# Designing a minibinder against Amborella glutathione S-transferase

The target was a glutathione S-transferase from Amborella trichopoda, possibly one domain of the full protein.

Target sequence: MTSLEKFEGVKILGTWTSPFCLRVELALNLKGISYEYIEQDLRNKSPLLLQLNPVHKKAPVLIHNDKAISESLIILEYIDETWQKIAPLVPENAYKKALVRFWADFFERKVIETTIEFTENLKVFEHGVQKDFEGENPFFNGEIPGFLGVVVCSLSSWIKVLEMVSGERLVVTEKTCVLFMASCFQ

The starting design was a helical minibinder of 66 residues: MSKFMKEVLERVFKYLSKRVDKDDPHLKEFVKLYEEFENGGLDDDEKEELAFEIIHLALDIEEEKK

The site combined a largely hydrophobic, helical surface on the target (Phe20, Ile112, Phe118, Trp158, Val161 and Val165) with polar loops carrying Thr17, Asp41, Arg43, Lys45 and Lys58. The binder approached it mainly with its first and third helices. Nothing was measured in a lab: all structures were predicted, and each effect was judged from the prediction model's interface score.

## Trial 1

Binder glutamate 48 went to arginine and glutamate 53 to lysine. They had formed salt bridges with target Lys58 and Arg43, respectively. By the score, the result was far inferior to the starting design. Arg48 lay against target Phe20 but put positive charge near Lys58, while Lys53 only grazed Thr17. Reversing two charges beside these basic loops probably replaced attraction with repulsion.

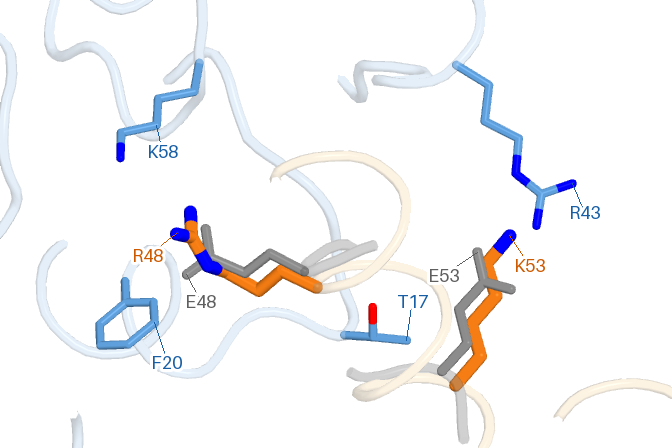
Glutamate 48 to arginine and glutamate 53 to lysine near target Thr17, Phe20, Arg43 and Lys58, with old side chains gray, new ones orange and target residues blue. These views use one predicted model apiece and draw its polar contacts as dashes; the text follows the consensus of the predictions, so the two can differ.

## Trial 2

This trial changed binder glutamate 7 to lysine and glutamate 53 to valine. Glu7 had rested on target Phe118, and Glu53 had paired with Arg43. The variant scored as far inferior. Lys7 found no stable partner, and Val53 touched target Thr17 instead of Arg43. The missing salt bridge was a plausible cause, though both substitutions could have contributed.

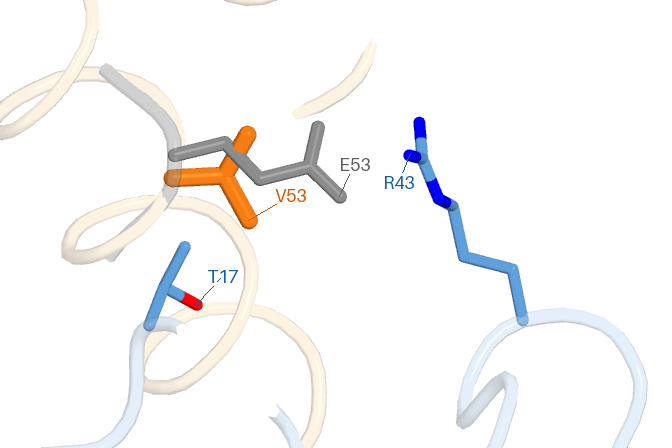
Glutamate 53 to valine, with target Thr17 and Arg43.

## Trial 3

The binder's substitutions were phenylalanine 4 to tyrosine and glutamate 48 to methionine. Phe4 had nestled among target Ile112, Phe118 and Trp158, while Glu48 had bridged to Lys58. The score rated the pair inferior. Tyr4 shifted to target Thr115 and Ile116, and Met48 made no lasting contact. The added hydroxyl may have suited the hydrophobic patch poorly, and methionine could not supply a charge.

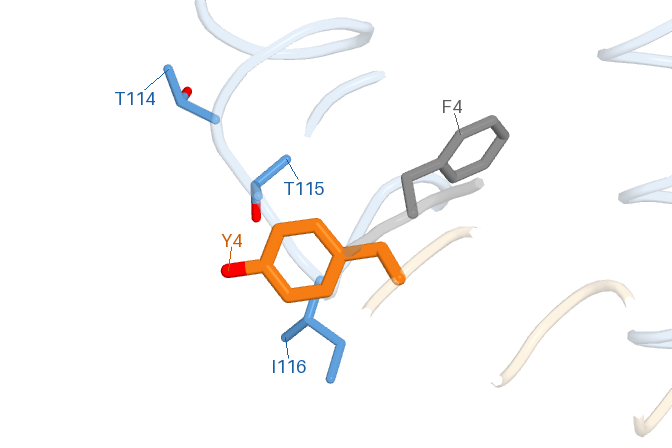
Phenylalanine 4 to tyrosine by target Thr114, Thr115 and Ile116, with the old binder overlaid on the new pose.

## Trial 4

In the third helix, glutamate 49 went to glutamine and isoleucine 55 to asparagine. Glu49 had hydrogen-bonded to target Thr15 and Thr17 and touched Leu42; Ile55 had contacted Ser157, Trp158 and Val161. This design was superior by the score and became the best design so far. Gln49 hydrogen-bonded to target Asp41 and the Leu42 backbone, while Asn55 bonded to Ser157 and stayed against Trp158 and Val161. Amides both donate and accept hydrogen bonds, which likely suited these polar partners, though neither substitution was tested alone.

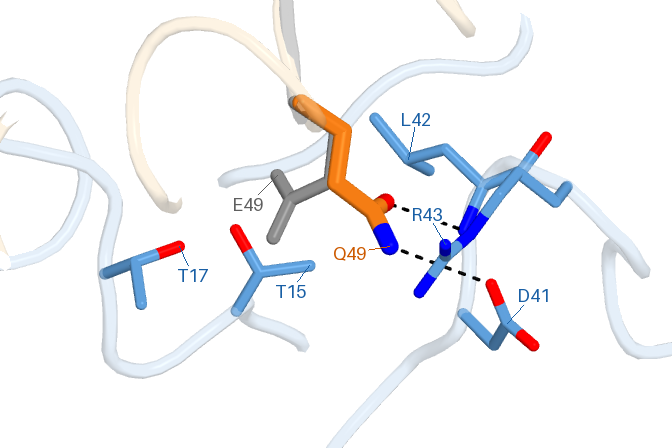
Glutamate 49 to glutamine among target Thr15, Thr17, Asp41, Leu42 and Arg43.

## Trial 5

Binder lysine 3 went to threonine and leucine 9 to glutamate. Lys3 had touched target Thr115 and Ile116 and made a backbone hydrogen bond with Thr114, while Leu9 had leaned on Trp158. The score placed the variant far below the best design so far. Thr3 only brushed Thr115, Glu9 had no steady partner, and binder Phe4 left target Val111 and Ile112. A carboxylate was probably a poor replacement for leucine beside the tryptophan ring.

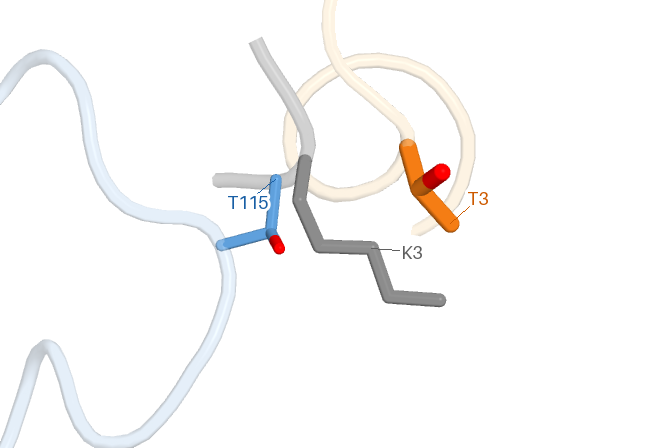
Lysine 3 to threonine beside target Thr115, with the old binder overlaid on the new pose.

## Trial 6

Two leucines entered the binder: valine 12 to leucine and phenylalanine 52 to leucine. Val12 had contacted target Val161 and Val165, and Phe52 had covered Thr17 through Phe20. The outcome was far inferior by the score. Leu12 kept the same partners, while Leu52 lost Phe20 and gained Trp158. These modest changes did not explain so large a drop.

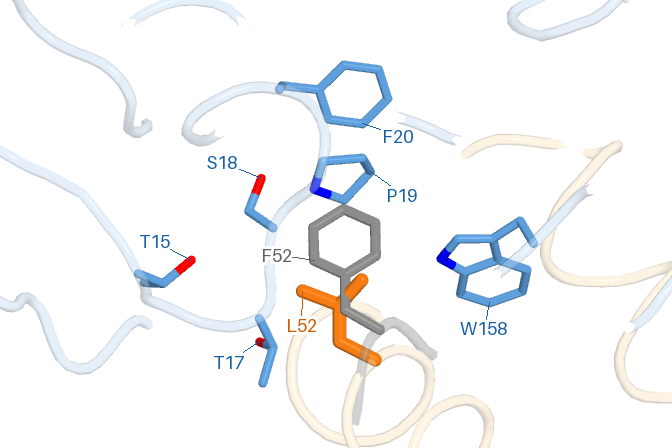
Phenylalanine 52 to leucine, with target Thr17, Ser18, Pro19, Phe20 and Trp158.

## Trial 7

Binder aspartate 45 went to tyrosine and glutamate 48 to leucine. Both had formed salt bridges with target Lys58, and Asp45 another with Lys45. This pair proved far inferior by the score. The model could not place the binder confidently, so no new contacts could be trusted. Removing both acids facing the target's lysines may have cost the complex an anchor.

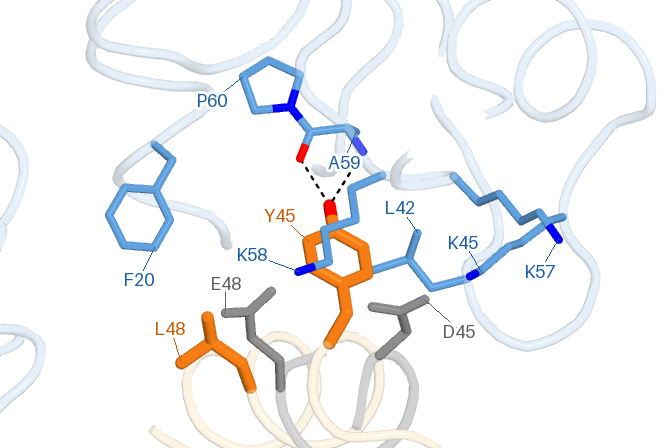
Aspartate 45 to tyrosine and glutamate 48 to leucine near target Lys45, Lys57 and Lys58.

## Trial 8

Next came binder phenylalanine 4 to methionine and glutamate 53 to threonine. Phe4 had contacted target Val111, Ile112, Phe118 and Trp158, and Glu53 had paired with Arg43. By the score, the design was far inferior. Met4 reached only Thr115 and Phe118, Thr53 hardly met Thr17, and binder residues 2 and 3 lost their hydrogen bonds to the target backbone. Either the loosened N-terminus or another loss of the Glu53 salt bridge could have been responsible.

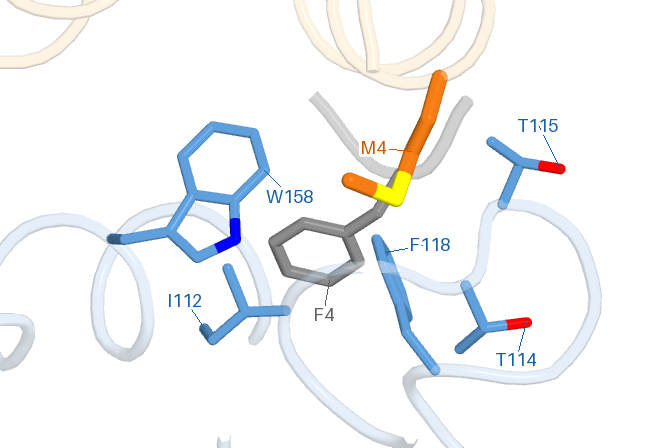
Phenylalanine 4 to methionine near target Ile112, Thr115, Phe118 and Trp158, with the old binder overlaid on the new pose.

## Trial 9

Binder tyrosine 15 went to valine and phenylalanine 52 to asparagine. Tyr15 had lain on target Met164 and Val165, and Phe52 on Thr17 through Phe20. The score was about level, and the best design so far was kept. Val15 retained only Val165, while Asn52 touched Thr17 and hydrogen-bonded to Trp158. That bond may have offset the lost aromatic packing.

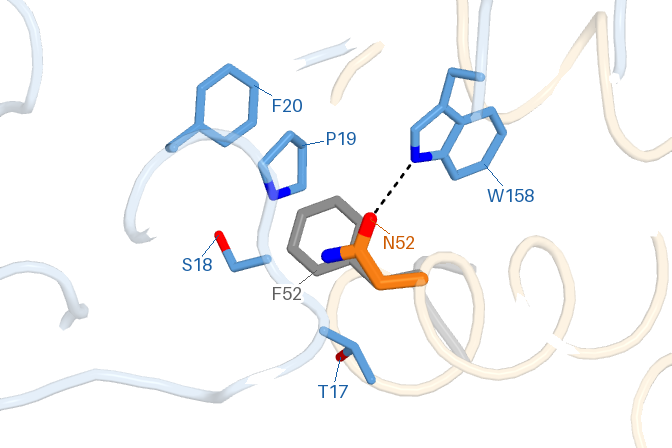
Phenylalanine 52 to asparagine, with target Thr17, Phe20 and Trp158.

## Trial 10

Tyrosine 15 to valine was repeated, now with phenylalanine 52 to isoleucine, replacing the same rings that had faced target Met164, Val165 and Thr17 through Phe20. This version scored as far inferior to the best design so far. Val15 again held Val165, and Ile52 reached only Thr17 and Ser18. Since trials 9 and 10 differed only at binder position 52, asparagine was favored over isoleucine there. Isoleucine apparently offered neither the ring's coverage nor the amide's hydrogen bond.

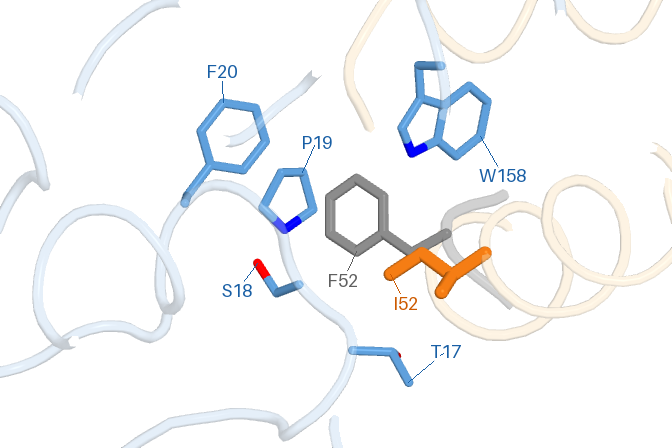
Phenylalanine 52 to isoleucine, with target Thr17, Ser18, Phe20 and Trp158.

## Trial 11

The binder received alanine 51 to phenylalanine and glutamate 62 to alanine. Ala51 had just grazed target Trp158, and Glu62 had rested on Met164. The score judged the result far inferior. Phe51 packed against Trp158 and Ala62 nearly lost Met164, while binder residues 2 and 3 gave up their hydrogen bonds to the target backbone. The added ring may have displaced the first helix, which also used Trp158.

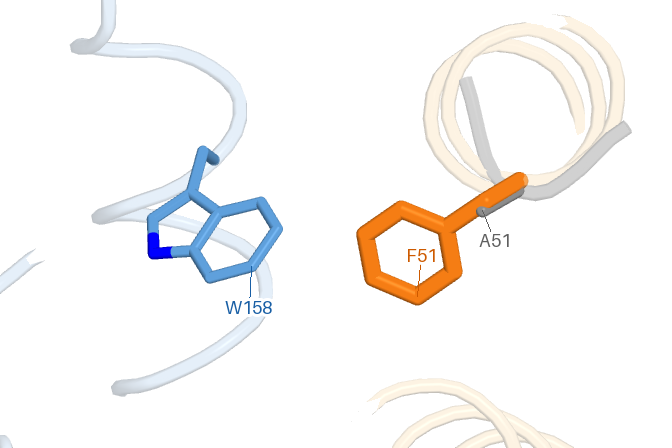
Alanine 51 to phenylalanine beside target Trp158.

## Trial 12

At the binder's N-terminus, serine 2 went to valine and phenylalanine 4 to leucine. Ser2 had hydrogen-bonded to the target's Ile112 backbone, and Phe4 had contacted Val111, Ile112, Phe118 and Trp158. Together they were far inferior by the score. Val2 had no steady contact, and Leu4 kept Ile112 and Trp158 and gained Thr114 but lost Val111 and Phe118. Losing the hydrogen bond along with part of the packing probably loosened this end.

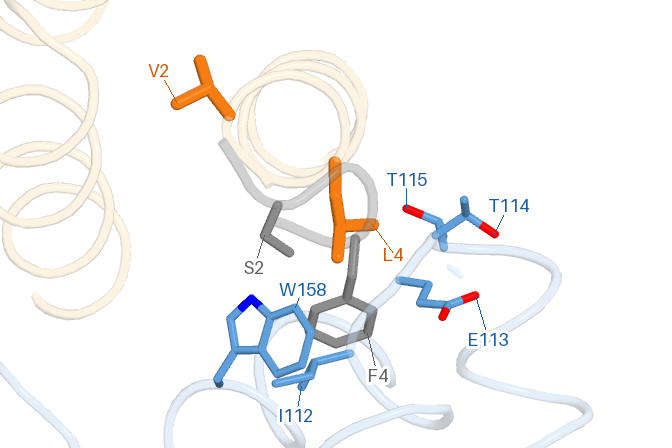
Serine 2 to valine and phenylalanine 4 to leucine near target Ile112, Thr114 and Trp158, with the old binder overlaid on the new pose.

## Trial 13

Binder methionine 5 went to phenylalanine, as did histidine 56. Met5 had touched target Phe20 and Trp158, and His56 had lain on Thr17, hydrogen-bonding to its backbone. The variant came out superior by the score and was carried forward. Phe5 added target Ile112 and Leu155 to its partners, while Phe56 gave up the hydrogen bond and packed against Trp16 and Thr17. Broader hydrophobic contact was the likely benefit, from either ring or both.

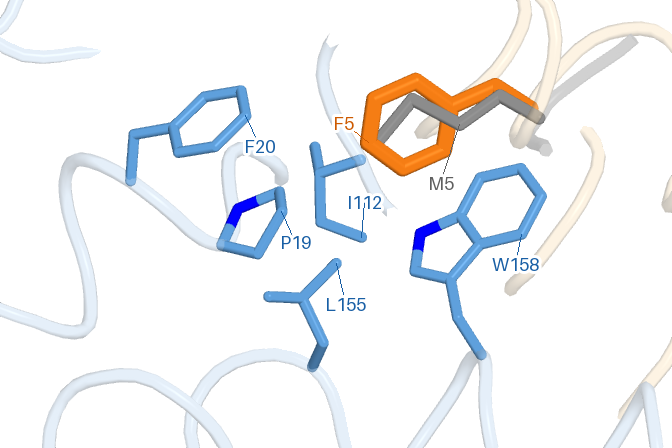
Methionine 5 to phenylalanine among target Pro19, Phe20, Ile112, Leu155 and Trp158.

## Trial 14

The binder changes were phenylalanine 5 to asparagine and glutamate 46 to arginine. Phe5 had sat among target Phe20, Ile112, Leu155 and Trp158, and Glu46 against Arg43. Against the best design so far, this scored as far inferior. Asn5 kept only a faint contact with Trp158, and Arg46 touched Leu42 and Arg43, bringing like charges together. Both an emptied hydrophobic pocket and repulsion were plausible causes.

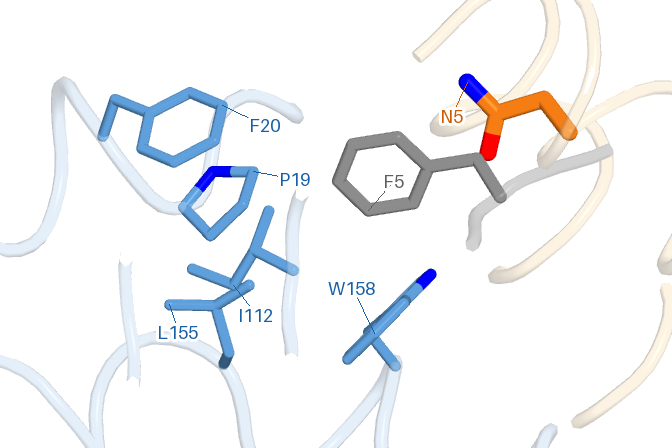
Phenylalanine 5 to asparagine, with target Phe20, Ile112, Leu155 and Trp158.

## Trial 15

In the first helix, valine 8 went to threonine and arginine 11 to lysine. Val8 had touched target Phe118 and Trp158; Arg11 had contacted Phe118 and Val165 and formed a salt bridge with Glu117. The score found the variant roughly equivalent, and it was not adopted. Thr8 met Trp158 and Leu162, while Lys11 kept only Val165. The Glu117 salt bridge therefore seemed dispensable.

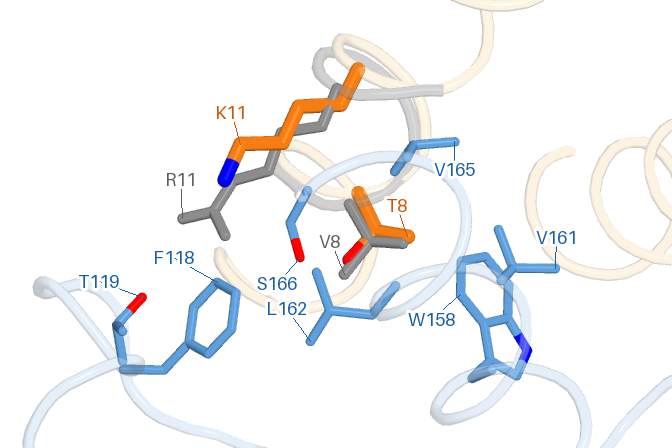
Valine 8 to threonine and arginine 11 to lysine near target Phe118, Trp158, Leu162 and Val165.

## Trial 16

This trial combined binder lysine 3 to glycine, phenylalanine 4 to methionine, valine 12 to alanine and phenylalanine 52 to asparagine. Lys3 had touched target Thr115 and Ile116; Phe4, Val111, Ile112, Phe118 and Trp158; Val12, Val161 and Val165; and Phe52, Thr17 through Phe20 plus Trp158. The combination was superior by the score and became the best design so far.

Gly3 and Met4 made backbone hydrogen bonds with target Ile112, and Met4 another with Thr114 while packing against Val111, Ile112 and Phe118. Ala12 barely reached its valines, and Asn52 again touched Thr17 and bonded to Trp158. Glycine may have let the backbone settle closer, which could explain why Met4 sat differently than in trial 8, but no single substitution could be credited.

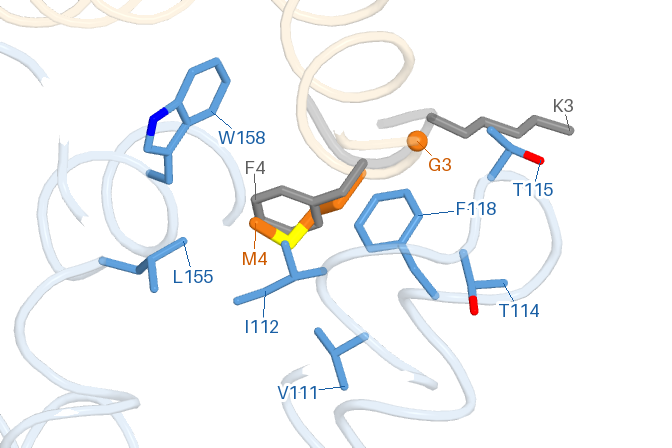
Lysine 3 to glycine and phenylalanine 4 to methionine by target Val111, Ile112, Thr114 and Phe118.

## The final design and what the target wanted

The best design overall carried the substitutions from trials 4, 13 and 16. It was far superior to the start by the score, with a confidently predicted interface.

Final sequence: MSGMFKEVLERAFKYLSKRVDKDDPHLKEFVKLYEEFENGGLDDDEKEQLANEINFLALDIEEEKK

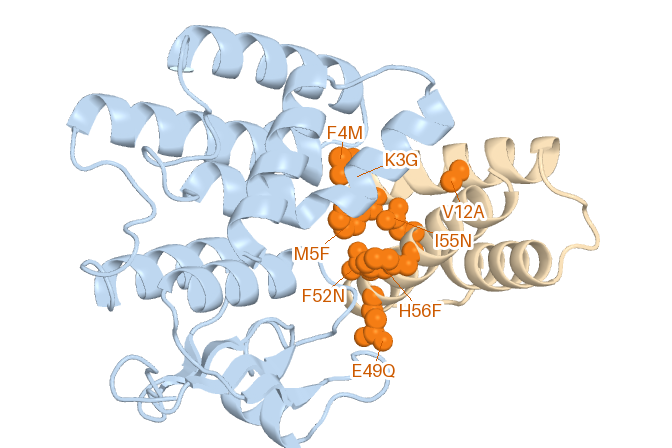
The final complex, with the target pale blue, the binder pale orange and side chains differing from the start as orange spheres.

The predictions favored hydrophobic binder residues around target Trp158 and its neighbors: Met4, an aromatic Phe5, Val8 and Leu9, with Phe56 and Leu59 on the third helix. They also favored an N-terminus, with Ser2 and Gly3, able to hydrogen-bond to the target backbone at Ile112 and Thr114. Amides suited binder positions 49, 52 and 55, facing target Asp41, Trp158 and Ser157.

Acids were preferred at binder positions 45, 46, 48 and 53, near the target's basic loops. Every variant that replaced one was inferior, although among these only Asp45 kept a salt bridge in the final model. The predictions argued against positive charge near those loops, asparagine at 5, glutamate at 9, a bulky ring at 51, and leucine or isoleucine at 52. Because substitutions always came in groups, most of these preferences remained inferences.